Engineer: The target is a TrkA-C domain-containing protein from Thermoanaerobacterium, with this sequence: MANVDESDDVAKILFEMPVAVGSFVDGKKLKDIEWPHSCLVVGIKRGGKEIIPKGNTKILAGDYIVLLGNEKDVVDIKNNIRKMTEI

The starting minibinder is: SSSSSSEELIKVKGNYAAKLIKKLKGLIDDDDLEEAIKFIASQLKRIAKEAKKKGKDGDDFVIEVLDELANL

Backbone model:
């Protein structure tokens, strides 16, 4: 393992996760979901529009949840999100 | 869905958070803006906790987003 470099070079990634019909998050408010610790919900894409996320915003099937997180955590983030957005 | 797993897809341009915050300020009523900021802040607190548990003294991700919010 390389020396820990505190140079703030951790890459951040932006990615989208689709919401399936009947998934756990379908119809839930953003604030009521246990989001992974290492990601930030920064948007929702719905019907070609980007919606600014609020705690009371409900997720609907067919949405894409837009997330921002550290590159080193992306696999864990996607796995945890997938559990909630897939059937 | 064609995942060009290139660095462009993995490396986020740091300005996305700034674009989100500017959209918040320019497009949402004061009531909507307050709720959006509260949601972002709650997420940032969660992320900062995780970073501290891993022994980092500063989380640049959190700091960058907070700094951009302060410039609203």
């Amino acid at each position: 393992m390389a020396n820990v470099d505190e140079s703030d070079d951790v890459a951040k990634i932006l990615f989208e996760m689709p919401v399936a019909v009947g998934s756990f998050v379908d119809g839930k408010k953003l604030k009521d979901i246990e989001w992974p610790h290492s990601c930030l919900v920064v948007g929702i894409k719905r019907g070609g529009k980007e919606i600014i996320p609020k705690g009371n915003t409900k997720i609907l099937a067919g949405d894409y949840i837009v997330l921002l997180g550290n590159e080193k955590d992306v696999v864990d983030i996607k796995n945890n999100i997938r559990k909630m957005t897939e059937i | 869905s064609s995942s060009s797993s290139s660095e462009e897809l993995i490396k986020v341009k740091g300005n996305y958070a700034a674009k989100l915050i500017k959209k918040l300020k320019g497009l949402i009523d004061d009531d909507d803006l307050e709720e959006a900021i509260k949601f972002i802040a709650s997420q940032l607190k969660r992320i900062a906790k995780e970073a501290k548990k891993k022994g980092k003294d500063g989380d640049d991700f959190v700091i960058e987003v907070l700094d951009e919010l302060a410039n609203l």

Analyst: All structures and changes in binding here come from computation, not measurement.

Engineer: What does V12Y+K54E do? Binder Val12 grazes target Lys12 and Leu14, and binder Lys54 has no steady contact.

Analyst: Predicted binding is about unchanged, so the starting design remains the template. Tyr12 forms a backbone-to-backbone hydrogen bond with target Lys12, and Glu54 hydrogen-bonds to target His37. Binder Lys11 also reaches target Ile13 and Glu71. Extra contacts alone evidently need not improve a design.

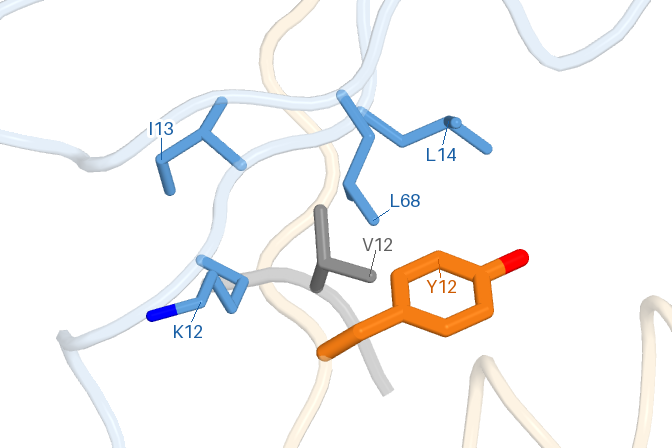
V12Y near target Lys12, Ile13 and Leu14, with the old side chain gray, the new one orange and target residues blue. Each close-up shows one of several predicted models, with close polar atoms joined by dashes; the text goes by what most predictions agree on, which may be fewer bonds.

Engineer: And K13A+F39Y? Lys13 has no regular partner, while Phe39, in helix 2, rests against target Leu30, Val41 and Pro53 through Gly55.

Analyst: This candidate is a better predicted binder and becomes the template. The pose shifts, with Ala13 meeting target Leu40 and binder Leu9 gaining target Leu68 and Gly69, while binder Phe61 leaves target Lys12. Tyr39 trades target Val41 for Lys31 and hydrogen-bonds to Trp35. The hydroxyl may anchor the ring, and the small alanine may let helix 1 approach, but their effects cannot be separated.

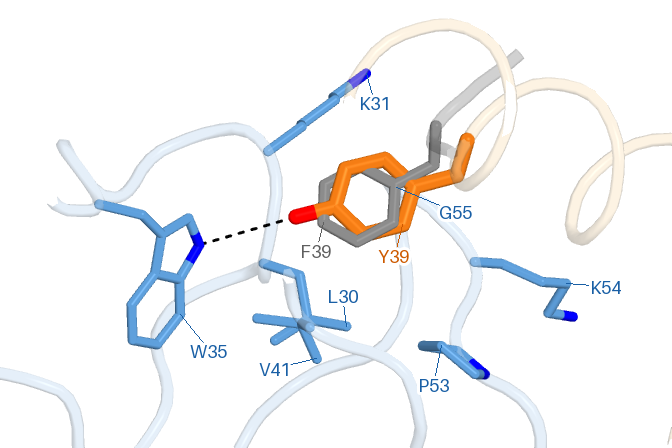
F39Y among target Leu30, Lys31, Trp35 and Pro53.

Engineer: How about L9Q+Y39W+L44V? Leu9 touches target Ser38, Leu40, Leu68 and Gly69, Tyr39 occupies the site beside target Trp35, and Leu44 meets target Leu40.

Analyst: By the model, it is far less likely to bind, and no reliable pose emerges. Glutamine may be too polar for the leucine patch, or tryptophan too bulky for the tyrosine's site.

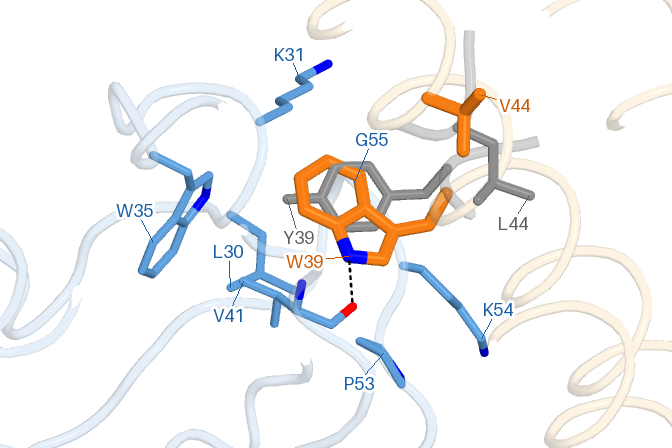
Y39W and L44V, with target Leu30, Trp35 and Val41.

Engineer: In Y16I+R46N, the tyrosine lies against target Val42, and the arginine hydrogen-bonds to the target backbone at Pro36, His37 and Cys39. What follows from replacing them?

Analyst: The pair is computed to be strongly unfavorable, leaving the binder's placement uncertain. Asparagine is probably too short to span those backbone groups, and isoleucine lacks the ring's broad surface. Either loss could be responsible.

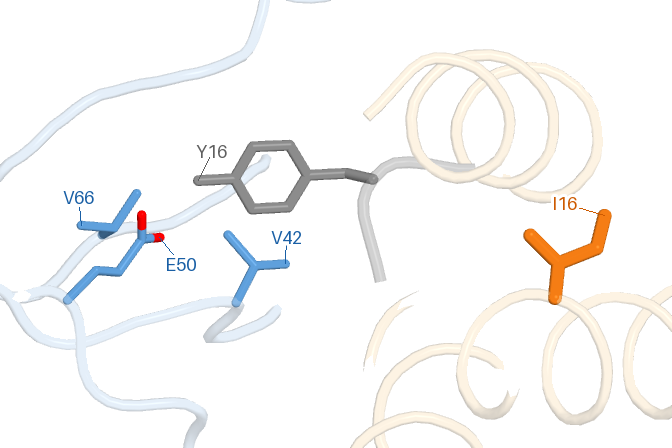
Y16I overlaid on the template's pose, near target Val42, Glu50 and Val66.

Engineer: What about S6Y+L9N+R46M? Ser6 brushes target Asn70, Leu9 covers target Leu40 and Leu68, and Arg46 holds that stretch of backbone.

Analyst: It underperforms in silico, with no dependable pose. Methionine has length but cannot donate arginine's hydrogen bonds, and asparagine brings an amide to a hydrophobic patch. Both are plausible costs, while the tyrosine's part is unknown.

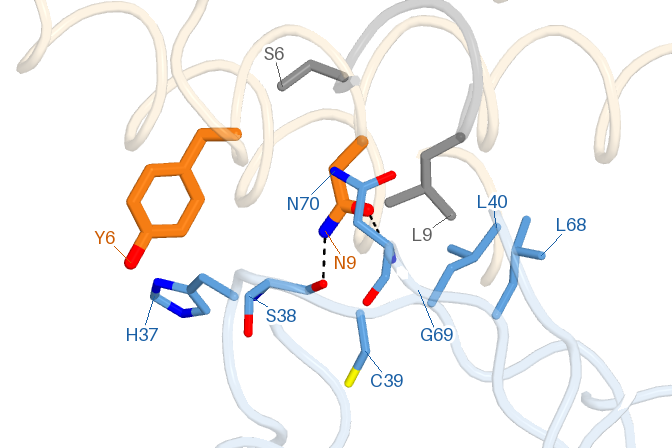
L9N and S6Y beside target Ser38, Leu40, Leu68 and Asn70.

Engineer: Take L20S+L24I+I47R. Both leucines contact target Ile52, and Ile47 contacts target Leu40.

Analyst: That is expected to reduce affinity greatly. The new contacts cannot be trusted, but serine would remove hydrophobic cover from target Ile52, and arginine would put a charge near target Leu40.

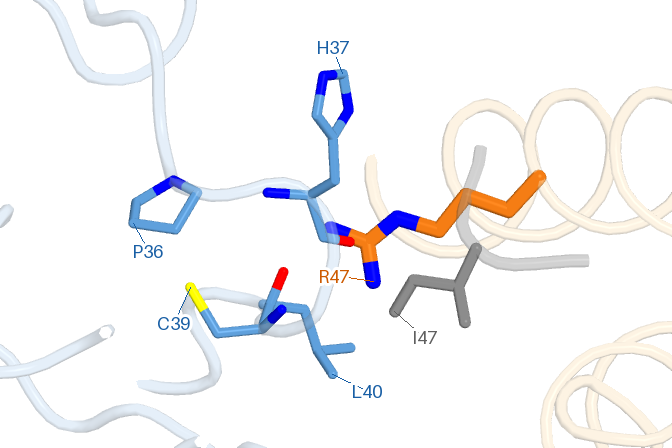
I47R superimposed on the template's pose, near target Pro36, His37 and Leu40.

Engineer: How does Q43R+L44W+E50G fare? Gln43 lies on target Leu40 and Val41 and hydrogen-bonds to the latter's backbone. Leu44 also touches target Leu40, and binder Glu50 leans on target His37.

Analyst: It is a much poorer predicted binder, without a settled pose. Two larger side chains may crowd target Leu40 and displace the glutamine's hydrogen bond, while glycine could loosen helix 2.

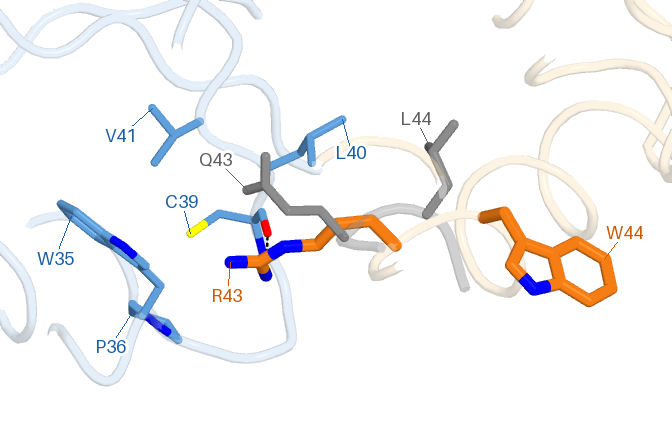
Q43R and L44W near target Cys39, Leu40 and Val41.

Engineer: And L9Q+Y39L, changing the leucine on target Leu40 and Leu68 and the tyrosine bonded to target Trp35?

Analyst: This candidate heavily underperforms in silico and cannot be placed with confidence. Leucine at 39 offers neither ring nor hydroxyl, though the polar residue at 9 could also account for the loss.

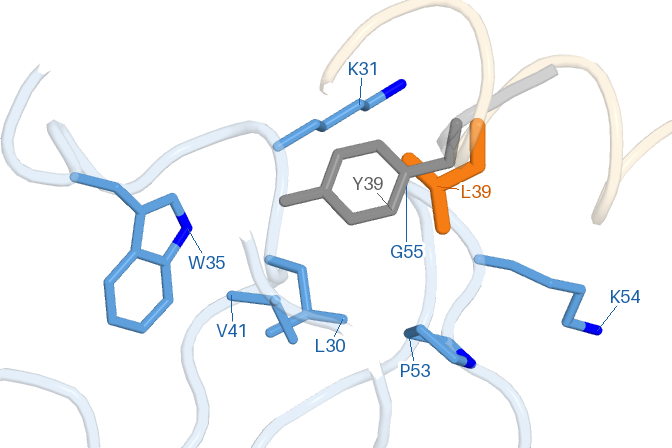
Y39L laid onto the template's pose, among target Leu30, Trp35 and Pro53.

Engineer: Y16D+Q43A replaces the ring against target Val42 and the amide bonded to the backbone of target Val41. What happens?

Analyst: Binding becomes much less likely, by the model, and the geometry is unresolved. Alanine cannot make that side-chain hydrogen bond, and burying aspartate against a valine would probably be costly.

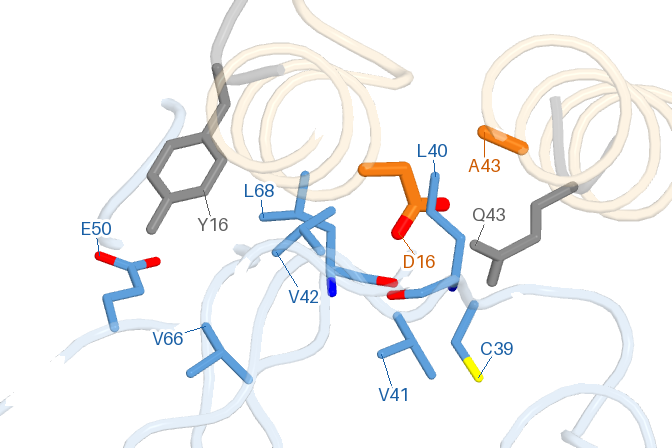
Y16D and Q43A overlaid on the template's pose, with target Leu40, Val41 and Val42.

Engineer: What of E8R+R46Y+I47M? Glu8 has no lasting contact, Arg46 bonds to the target backbone around His37, and Ile47 sits on target Leu40.

Analyst: Together they are computed to be very unfavorable, and no clear pose results. Every candidate replacing Arg46 has lost ground, which suggests its hydrogen bonds matter, although other mutations always came along.

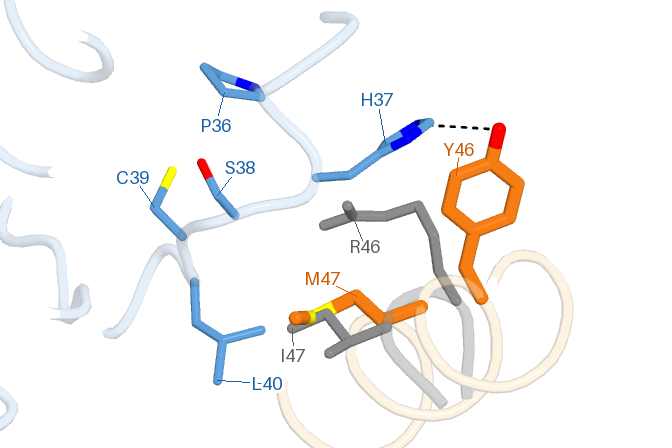
R46Y and I47M beside target Pro36 through Leu40.

Engineer: And A36S+Y39L? Ala36 touches target Ile52, and Tyr39 lies nearby against target Pro53 through Gly55.

Analyst: A large drop in affinity is expected, again with no trustworthy pose. Leu9 is intact this time, so suspicion falls on the missing aromatic ring, though this pair alone cannot clear the serine.

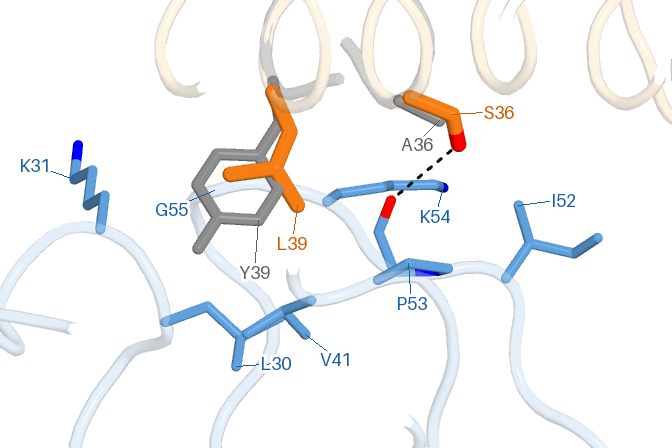
Y39L and A36S with target Leu30, Ile52 and Pro53.

Engineer: What does E8Q+A36S+K56E give? Of the old residues, only Ala36 has a steady contact, with target Ile52.

Analyst: It outperforms the template in silico and takes its place. Ser36 hydrogen-bonds to the backbone of target Pro53, Gln8 skims target Asp9, and Glu56, in a binder loop, stays unengaged. The new bond may help, as may removing a negative charge near Asp9. Since serine is tolerated here, Y39L was probably the previous candidate's problem.

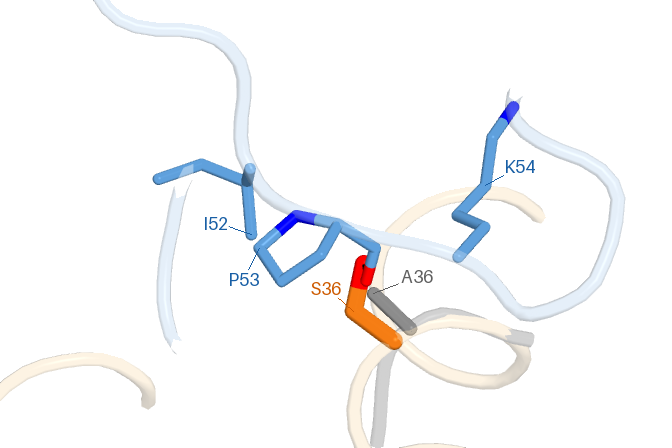
A36S beside target Ile52, Pro53 and Lys54.

Engineer: How about K11R+G58A? Neither Lys11 in helix 1 nor Gly58 in a loop consistently touches the target.

Analyst: The pair is expected to enhance affinity and is carried into the template. Neither new residue gains a steady partner, though binder Tyr16 now meets target Leu14 and binder Asp32 meets target Lys54. Direct contacts do not explain the gain, but alanine might stiffen the loop.

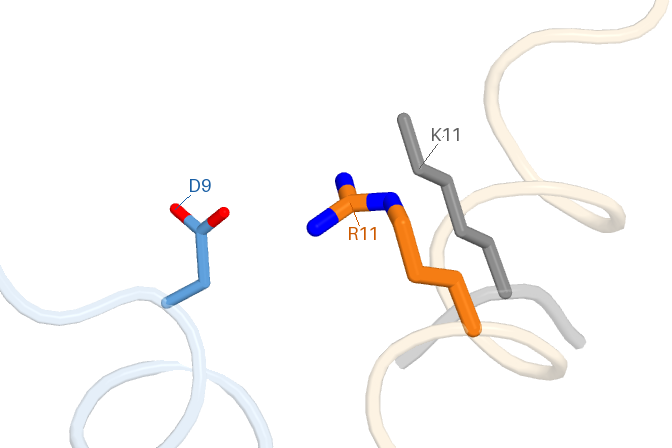
K11R with target Asp9.

Engineer: Consider S36I+I47Q. Ser36 touches target Ile52 and bonds to the backbone of target Pro53, while Ile47 now only grazes target Cys39.

Analyst: This is a far poorer predicted binder, with no convincing placement. Isoleucine lacks the hydroxyl and may not fit where alanine and serine did. The glutamine could contribute too.

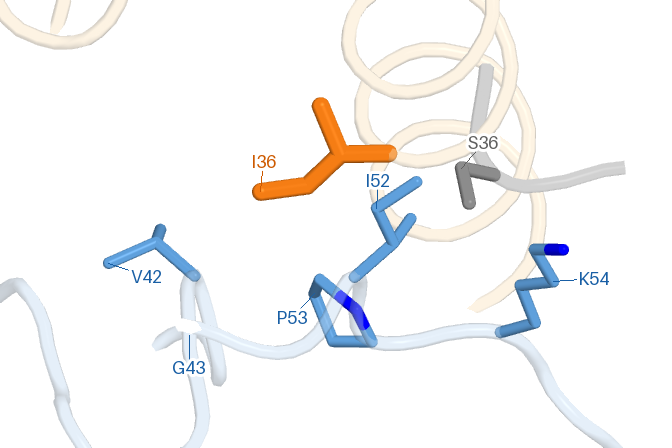
S36I near target Val42, Ile52 and Pro53.

Engineer: And L9E+D32N+L44I? Leu9 still covers target Leu40 and Leu68, Asp32 forms a salt bridge with target Lys54, and Leu44 lightly touches target Leu40.

Analyst: The model makes it far less likely to bind and yields no firm pose. A charge on the leucine patch and the loss of a salt bridge are both likely penalties.

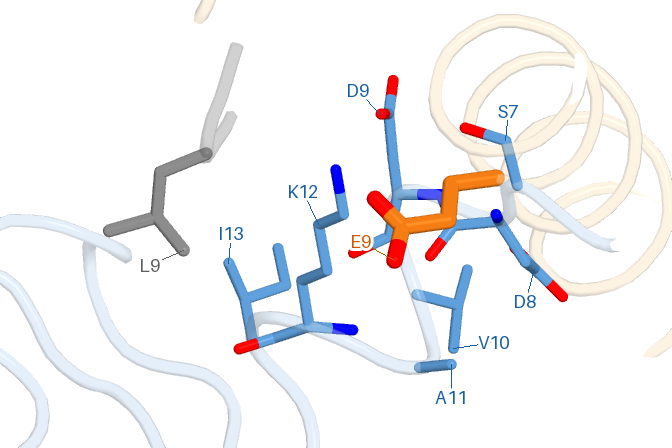
L9E superimposed on the template's pose, with target Ser7 through Ile13.

Engineer: What about K19R+I40L+N71S? None of those binder residues holds a steady target contact.

Analyst: The combination is computed to be favorable and becomes the template. Binder Leu40 just reaches the target's own Leu40, while Arg19 and Ser71 find no stable partner. Binder Ser5 gains a hydrogen bond to target Asn70, and binder Leu20 meets target Glu50. Packing is lost between binder Ala13 and target Leu40, and between binder Gln43 and target Val41. A subtle resettling may be responsible, but no single mutation can be credited.

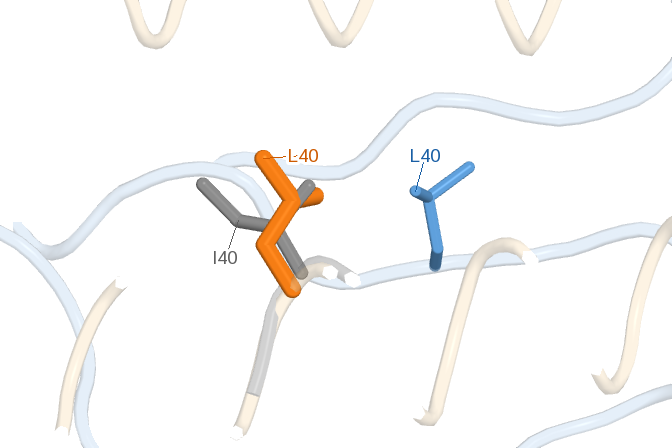
Binder mutation I40L beside target Leu40.

Engineer: Which design is best overall?

Analyst: That last candidate, a far better predicted binder than the start, with a confidently modelled interface. It carries E8Q+K11R+K13A+K19R+A36S+F39Y+I40L+K56E+G58A+N71S, giving: SSSSSSEQLIRVAGNYAARLIKKLKGLIDDDDLEESIKYLASQLKRIAKEAKKKGEDADDFVIEVLDELASL

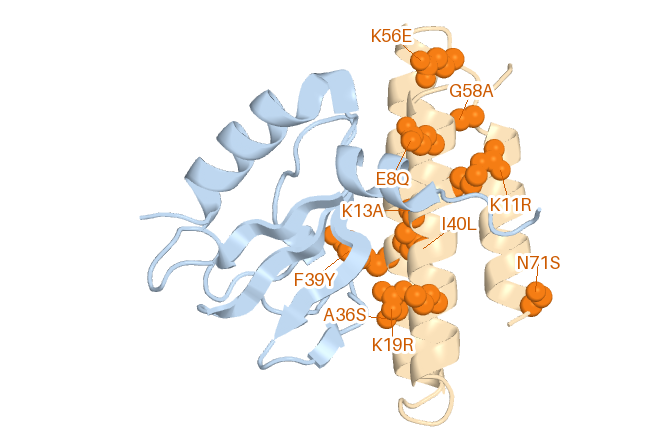
The final complex, with the target pale blue, the binder pale orange and side chains that differ from the start as orange spheres.

Engineer: So what does this target want from a binder?

Analyst: On helix 1, the predictions favor a hydrophobic face: Leu9 and Val12 against target Leu68, Tyr16 against target Leu14 and Val42, and Leu20 and Leu24 over target Ile52.

On helix 2, they favor an aromatic ring at 39, with tyrosine lying against target Leu30, Lys31 and Pro53 through Gly55, although its bond to Trp35 is absent from the final model. They also favor side chains that hydrogen-bond to the target's backbone: small Ser36 to Pro53, Gln43 to Val41 and long Arg46 to Cys39. Salt bridges join binder Lys23 to target Glu50 and binder Asp32 to target Lys54.

The predictions argue against polar or charged residues at binder positions 9, 20 and 47, leucine or tryptophan at 39, bulk at 36, and replacing Tyr16, Gln43 or Arg46. Because the mutations always came in groups, each warning is an inference, best supported where the pattern recurs, as at 9, 39 and 46.